# Mutating a nanobody against a DUF2004 domain-containing protein

The target is a DUF2004 domain-containing protein from Alphaproteobacteria.

Target sequence: MSIDERERDAREKIKALYGTPEGEFGPTLFVSHHKEELETDYWTDTYSTDAPTAEQILDSLVLVDTWSSEDDDNVDTYDFSLPNEATNYLLSARFEDGEVVEVSMES

Starting nanobody, numbered sequentially along the chain: QVQLVESGGGSVQAGGSLRLSCAASGTTFDISMMGWFRQAPGKEREGVAALNVGNGETYYADSVKGRFTVSLDNAKNTVYLQMNSLKPEDTALYYCAATDPETRIRVSESSFDYWGQGTQVTVSA

Predicted complex (target, then binder):
């Protein structure tokens, strides 16, 4: 599976977890935390609105790093964050056997 | 080794309040995150609230924001969950959890290494 295919799968899983119990301390918290903490200017400058939807925010995520959780050649972890370096927090998606098995909010 | 012991659970009517406590003990107390999770019958366990021990930053599930407050008493190595305006939907087994120090501060359930046995909260209509 190519890096582009894994990136697409990670983005789809992140969006699917939003609003679910499993995603509560993942994509859901990431969105709500940053809506509370970032200034209105960030939202208007980046999204042309002071109240973007969760879907707008999650669609805008930027892949900022890929790495191996096992410290080997198997790249299995994909880190996403908000555009324009707005935050040190990441949404990190980890793959096992070609499937996303975890999405976590990290810093 | 960290051991976590929850207390303060019980039964209350909707609109009421409860305060949960989680005392951390062990031979080495080196904790980066502490948090509260809950599991209702037939549902997946979900995050409720968490606190970064180092800088005091707090995190809340949307369903509890404005009603629940997590806090820490460093002198007692105890984290609290103040639960106000309780609803029947808050009925669950509540777990305290903690993480070892890590290069990354992780809020996700999978990052929590230590878990308590849980304390039952029951909210009747």
């Amino acid at each position: 599976m190519s890096i582009d295919e894994r990136e697409r799968d990670a983005r789809e899983k992140i969006k699917a977890l939003y609003g679910t119990p499993e995603g509560e301390f993942g994509p859901t918290l990431f969105v709500s935390h940053h809506k509370e903490e970032l200034e209105t200017d960030y939202w208007t400058d980046t999204y042309s609105t002071d109240a973007p939807t969760a879907e707008q925010i999650l669609d805008s995520l930027v892949l900022v790093d890929t790495w191996s959780s096992e410290d080997d050649d198997n790249v299995d972890t994909y880190d996403f964050s908000l555009p324009n370096e707005a935050t040190n927090y990441l949404l990190s998606a980890r793959f096992e056997d070609g499937e996303v098995v975890e999405v976590s909010m990290e810093s | 080794q960290v051991q976590l012991v929850e207390s303060g659970g019980g039964s209350v009517q909707a609109g009421g309040s409860l305060r949960l406590s989680c005392a951390a003990s062990g031979t080495t107390f080196d904790i980066s995150m502490m948090g509260w999770f809950r599991q209702a019958p037939g549902k997946e366990r979900e995050g409720v609230a968490a606190l970064n021990v180092g800088n005091g930053e707090t995190y809340y599930a949307d369903s509890v924001k404005g009603r629940f407050t997590v806090s820490l008493d460093n002198a007692k190595n105890t984290v609290y969950l103040q639960m106000n305006s309780l609803k029947p939907e808050d009925t669950a087994l509540y777990y305290c959890a903690a993480t070892d120090p890590e290069t990354r501060i992780r809020v996700s359930e999978s990052s929590f290494d230590y878990w308590g046995q849980g304390t039952q909260v029951t909210v009747s209509a």

Every structure here, and every gain or loss in binding, is computed rather than measured.

## Y59→V/R104→N

The starting design is the first baseline. Its Y59, in CDR2, rests against target L29, H33 and Y89 and hydrogen-bonds to Y89. Its R104, in CDR3, lies against target W67 and E106 and forms salt bridges with D79 and E106. What is the predicted consequence of Y59→V/R104→N for binding?

Result: Greatly reduced binding is predicted, and the baseline stays.

No reliable complex emerges. Valine lacks tyrosine's ring and hydroxyl, and asparagine lacks arginine's reach and charge, so either mutation could be responsible.

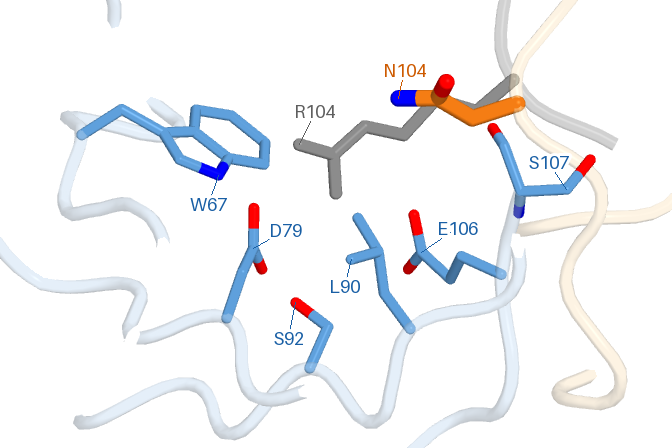
R104→N near target W67, D79 and E106, with the old side chain gray, the new one orange and target residues blue. These views use one predicted model apiece and draw its polar contacts as dashes; a bond that most other predictions lack is treated as absent in the text.

## V107→M

Binder V107, in CDR3, touches target F25 and L29 while its backbone hydrogen-bonds to that of target M105. A quick check on V107→M: gain, loss or wash?

Result: A predicted gain, and this variant becomes the baseline.

Methionine keeps the backbone bond and now packs against target Y89 and M105. Elsewhere, binder S108 gains a backbone hydrogen bond with target S104, binder E44 meets target P21, and binder Y59 loses touch with target H33. A longer, flexible side chain probably suits this hydrophobic patch better.

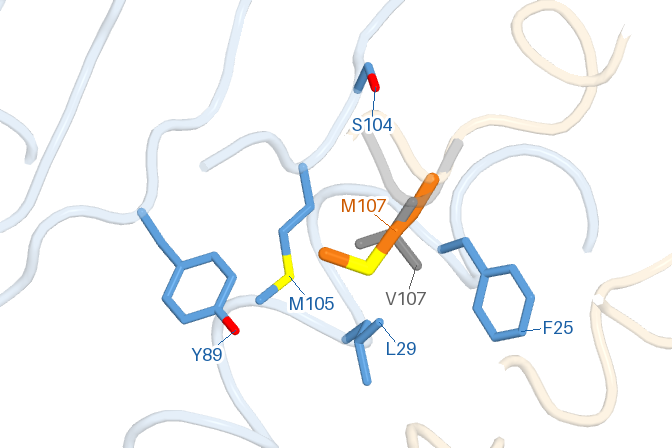
V107→M among target F25, L29, Y89 and M105.

## I105→V

Binder I105, also in CDR3, makes a backbone-to-backbone hydrogen bond with target S107. How would you label I105→V: gain, loss or neutral?

Result: A predicted loss, so I105 stays.

Valine keeps the same bond, and the contacts do not explain the decline.

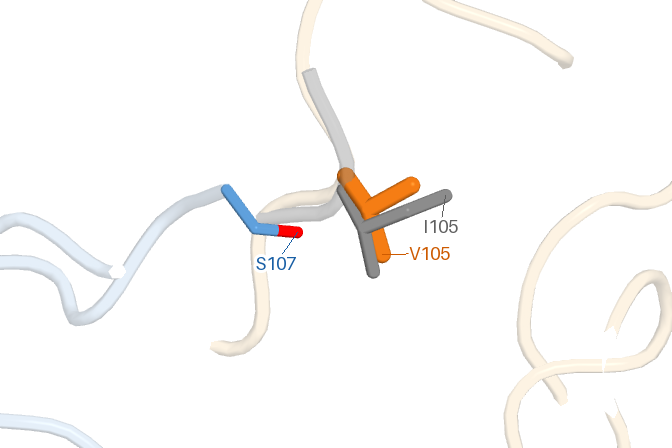
I105→V beside target S107.

## M107→Y

Binder M107 nestles against target Y89 and M105 and pairs with the M105 backbone. What should M107→Y do to binding?

Result: Binding is predicted to fall, and methionine remains.

Tyrosine keeps those contacts, adds packing against target E106 and hydrogen-bonds to target S107. Binder Y59 regains target H33, but binder S108 loses its backbone bond with target S104. The rigid ring may displace the neighbouring loop, at a cost the added contacts do not repay.

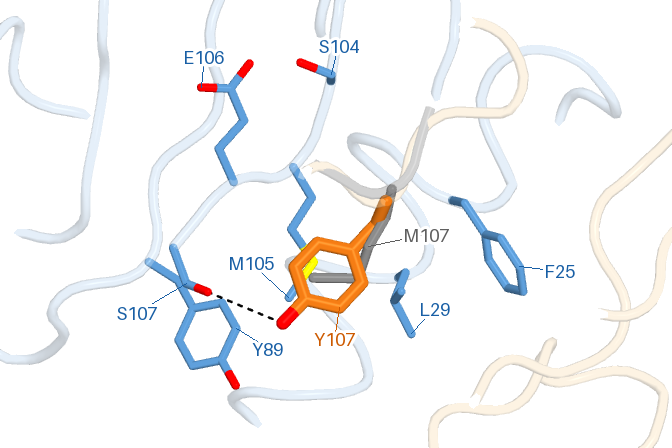
M107→Y with target Y89, M105, E106 and S107.

## R104→Y

Binder R104 lies against target W67 and pairs its charge with target D79 and E106. Is R104→Y a gain, a loss or a wash?

Result: A large predicted loss, leaving the baseline unchanged.

The variant has no dependable binding pose. Tyrosine offers a surface for packing but cannot form salt bridges, which suggests that this acidic patch needs a positive partner.

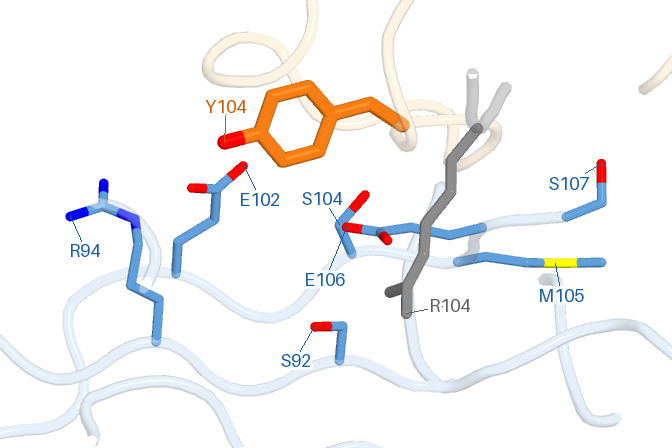
R104→Y laid onto the baseline's pose, near target S104, E106 and S107.

## Y59→S/S108→Q

Binder Y59 contacts target L29 and Y89, with a hydrogen bond to Y89. Binder S108, in CDR3, sits against target E102 and S104 and hydrogen-bonds to both. Which label fits Y59→S/S108→Q: gain, loss or neutral?

Result: A large loss in predicted binding, and neither mutation is kept.

The complex cannot be modelled with confidence. Serine removes the aromatic surface at 59, while glutamine may crowd the target strand at 108. This variant cannot separate the effects.

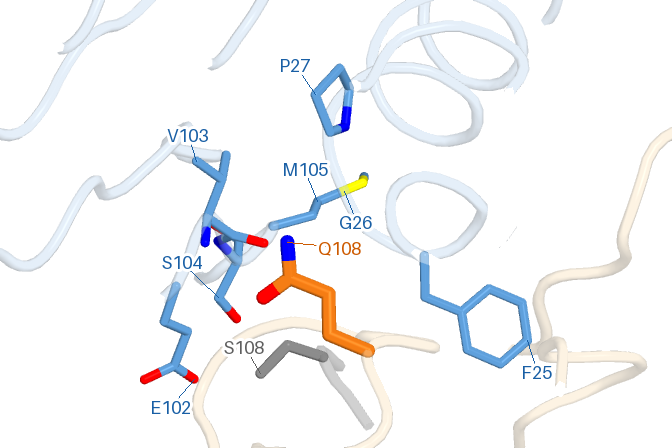
S108→Q laid onto the baseline's pose, near target F25, E102 and S104.

## E57→R

Binder E57, in CDR2, only grazes target H33 and Y89. How does reversing its charge with E57→R affect binding?

Result: Binding is predicted to drop sharply, so E57 is retained.

No convincing pose is found. Such light contacts do not account for so large an effect, although arginine's length or charge may be unwelcome here.

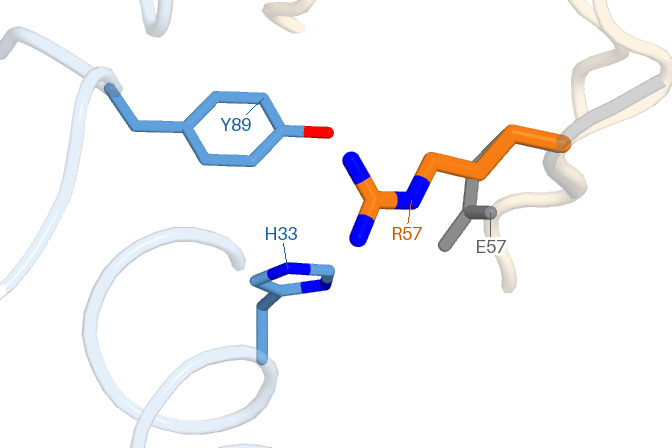
E57→R laid onto the baseline's pose, beside target H33 and Y89.

## R104→Y/I105→K

Binder R104 engages target W67, D79 and E106, and binder I105 pairs with the backbone of target S107. R104→Y/I105→K moves the positive charge one place along the loop: gain, loss or wash?

Result: A large predicted loss, and the baseline holds.

The binder's placement is again uncertain. R104→Y alone already has this effect, and a neighbouring lysine does not rescue it.

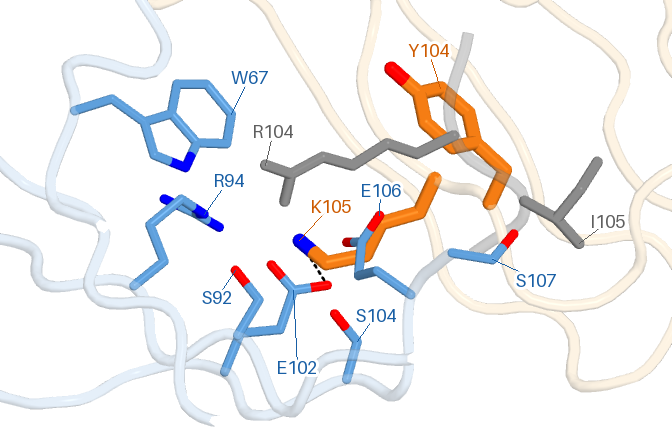
R104→Y/I105→K near target W67, E106 and S107.

## I105→R

Binder I105 holds target S107 through its backbone. With R104 left in place, would you call I105→R a gain, a loss or neutral?

Result: A large predicted loss, so isoleucine stays.

No trustworthy complex forms in the model. Since valine also falls short, isoleucine's particular size and branching may support the loop's shape, though the contacts cannot confirm this.

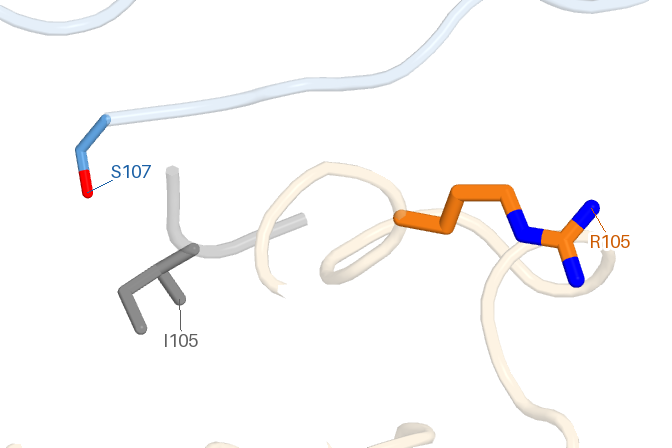
I105→R laid onto the baseline's pose, beside target S107.

## S108→G

Binder S108 touches target E102 and S104, with a hydrogen bond to E102 and a backbone bond with S104. What follows for binding when S108→G removes its side chain?

Result: Greatly enhanced binding is predicted, and S108→G joins V107→M in the baseline.

Glycine retains only the backbone bond with target S104, but binder E109 and S110 gain backbone hydrogen bonds with target E102. Glycine's small size and conformational freedom probably let the loop settle against the strand.

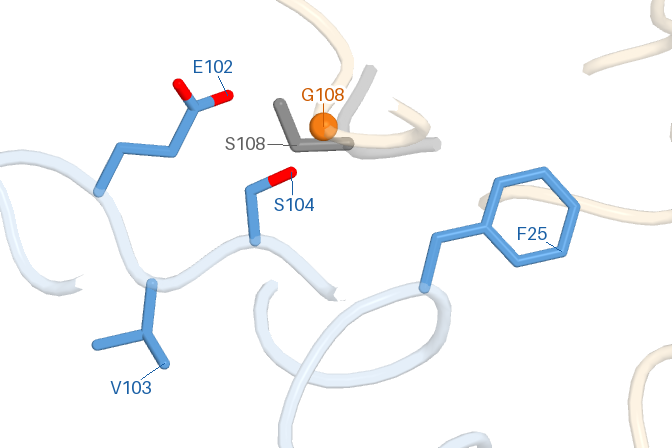
S108→G alongside target E102, V103 and S104.

## R104→P

In this baseline, binder R104 still packs against target W67 and E106 and forms salt bridges with D79 and E106. Your quick call on R104→P: gain, loss or wash?

Result: A predicted loss, and arginine is kept.

Proline touches only target E106. The salt bridges and W67 contact disappear, as do the backbone bonds from binder E109 and S110 to target E102. A pose survives, but losing the arginine appears to loosen the loop beyond position 104.

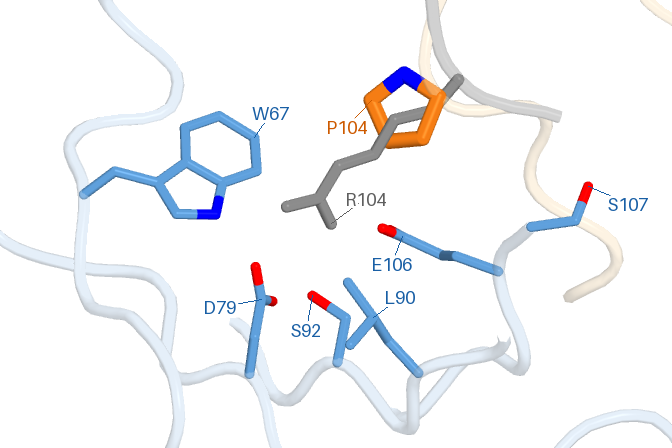
R104→P near target W67, D79 and E106.

## R104→H/R106→Y

Binder R104 reaches target W67, D79 and E106. Binder R106, also in CDR3, lies against target E106 and forms its own salt bridge with it. Does R104→H/R106→Y count as gain, loss or neutral?

Result: A large predicted loss, and both arginines remain.

There is no reliable pose. Histidine is mostly uncharged at neutral pH and tyrosine is neutral, so the acidic patch probably goes unpartnered. The share due to R106→Y is unknown.

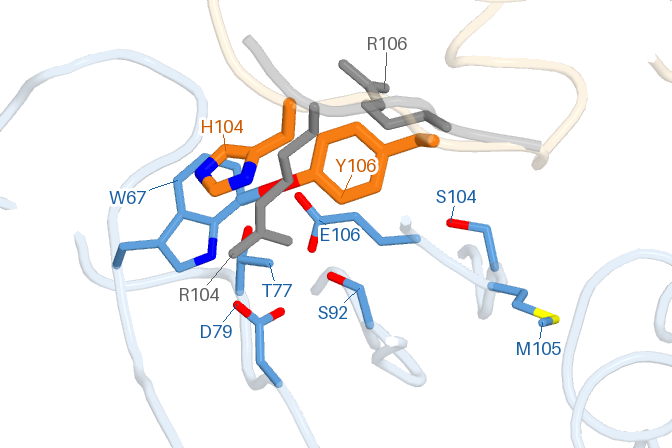
R104→H/R106→Y near target W67, D79 and E106.

## T103→P/S110→G

Both positions lie in CDR3. Binder T103 has no lasting target contact, while binder S110 hydrogen-bonds to target R94 and E102, including a backbone bond with E102. How would you sum up the effect of T103→P/S110→G?

Result: Enhanced binding is predicted, and both mutations enter the baseline.

Binder P103 just brushes target S107, and binder G110 keeps only the backbone bond with target E102. Binder E109 loses its own bond to that residue. The contacts do not explain the gain. Proline may stiffen one part of the loop while glycine relaxes another, but neither can be credited alone.

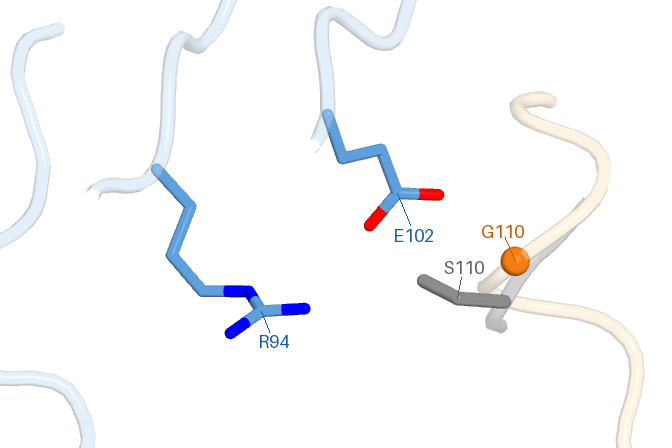
S110→G near target R94 and E102.

## R104→S/G110→I

Binder R104 bridges target D79 and E106 beside W67, and binder G110 makes a backbone bond with target E102. Is R104→S/G110→I a gain, a loss or a wash?

Result: A large predicted loss, and neither mutation goes forward.

The binder finds no convincing placement. Serine removes the charge at 104, and isoleucine may restrict the backbone at 110. Either could contribute.

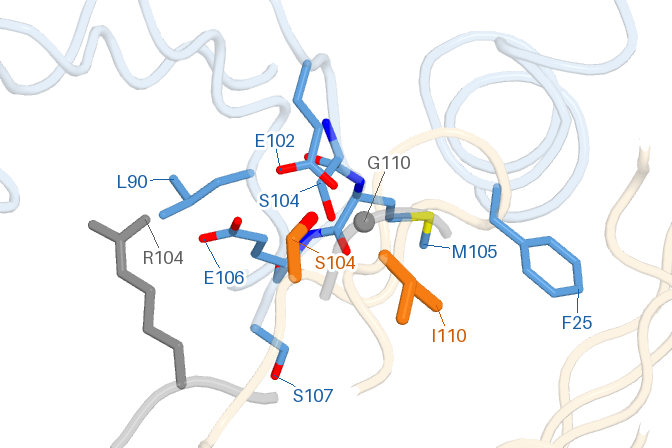
R104→S/G110→I laid onto the baseline's pose, near target F25, E102 and E106.

## M107→F

Binder M107 packs against target Y89 and M105, with backbone hydrogen bonds involving target S104 and M105. What label does M107→F earn: gain, loss or neutral?

Result: A predicted loss, so methionine stays.

Phenylalanine keeps the Y89 and M105 contacts and adds target L29 and E106. However, the bond with target S104 goes, along with binder G110's bond to target E102. As with tyrosine, a ring seems to buy extra packing at the expense of backbone hydrogen bonds.

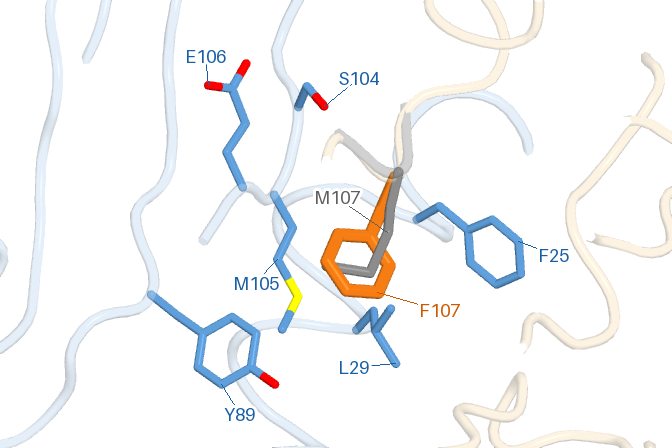
M107→F among target L29, Y89, M105 and E106.

## E102→G

The binder's own E102, in CDR3, makes no persistent contact with the target. What is the expected consequence of E102→G?

Result: Enhanced binding is predicted, and this variant becomes the baseline.

Glycine makes no persistent contact either, so the cause is presumably indirect. Removing a negative charge may ease the approach to an acidic target, or glycine may help the loop turn.

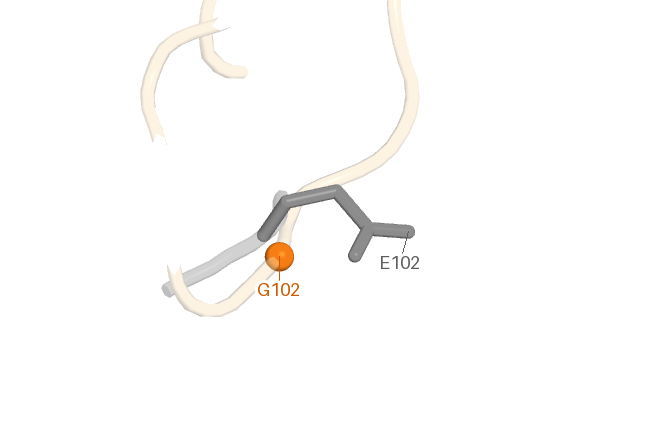
E102→G in the binder, with no target residue close enough to be drawn.

## What this target wants from a binder

The best design carries E102→G/T103→P/V107→M/S108→G/S110→G and is predicted to bind far better than the starting nanobody.

Final sequence: QVQLVESGGGSVQAGGSLRLSCAASGTTFDISMMGWFRQAPGKEREGVAALNVGNGETYYADSVKGRFTVSLDNAKNTVYLQMNSLKPEDTALYYCAATDPGPRIRMGEGSFDYWGQGTQVTVSA

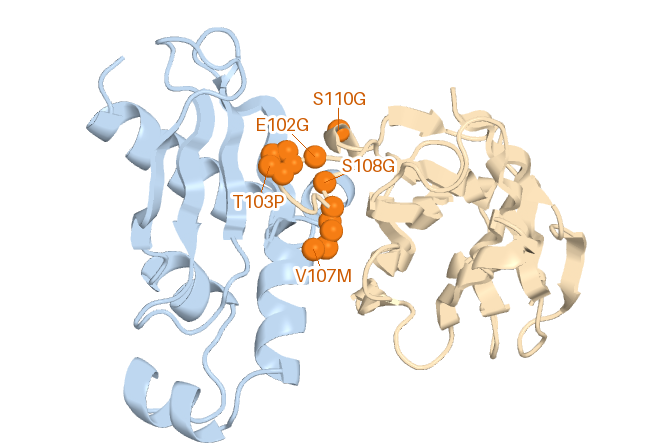
The whole final complex, with the target pale blue, the binder pale orange and side chains that differ from the start as orange spheres.

The predictions favor a CDR3 that lies closely along the target from E102 to S107, held by backbone hydrogen bonds at binder positions 105, 107, 108, 110 and 111. They favor arginine at binder 104 for target W67, D79 and E106, isoleucine at 105, and flexible, hydrophobic methionine at 107 for target Y89 and M105. Glycine is preferred at binder 108 and 102, while P103 and G110 are supported only as a pair.

Outside CDR3, binder Y59 covers target L29, H33 and Y89, although it is never mutated alone. The remaining contacts are untested: binder F37 and A50 meet target F25, binder E44 and E46 meet target P21, and binder D62 and K65 engage the target helix at S32, with K65 also pairing with E36.

The predictions argue against replacing binder R104, placing an aromatic ring at 107, using valine or arginine at 105, or putting arginine at 57. Here, a side chain that lets the loop keep its backbone bonds tends to fare better than one that simply touches more of the target.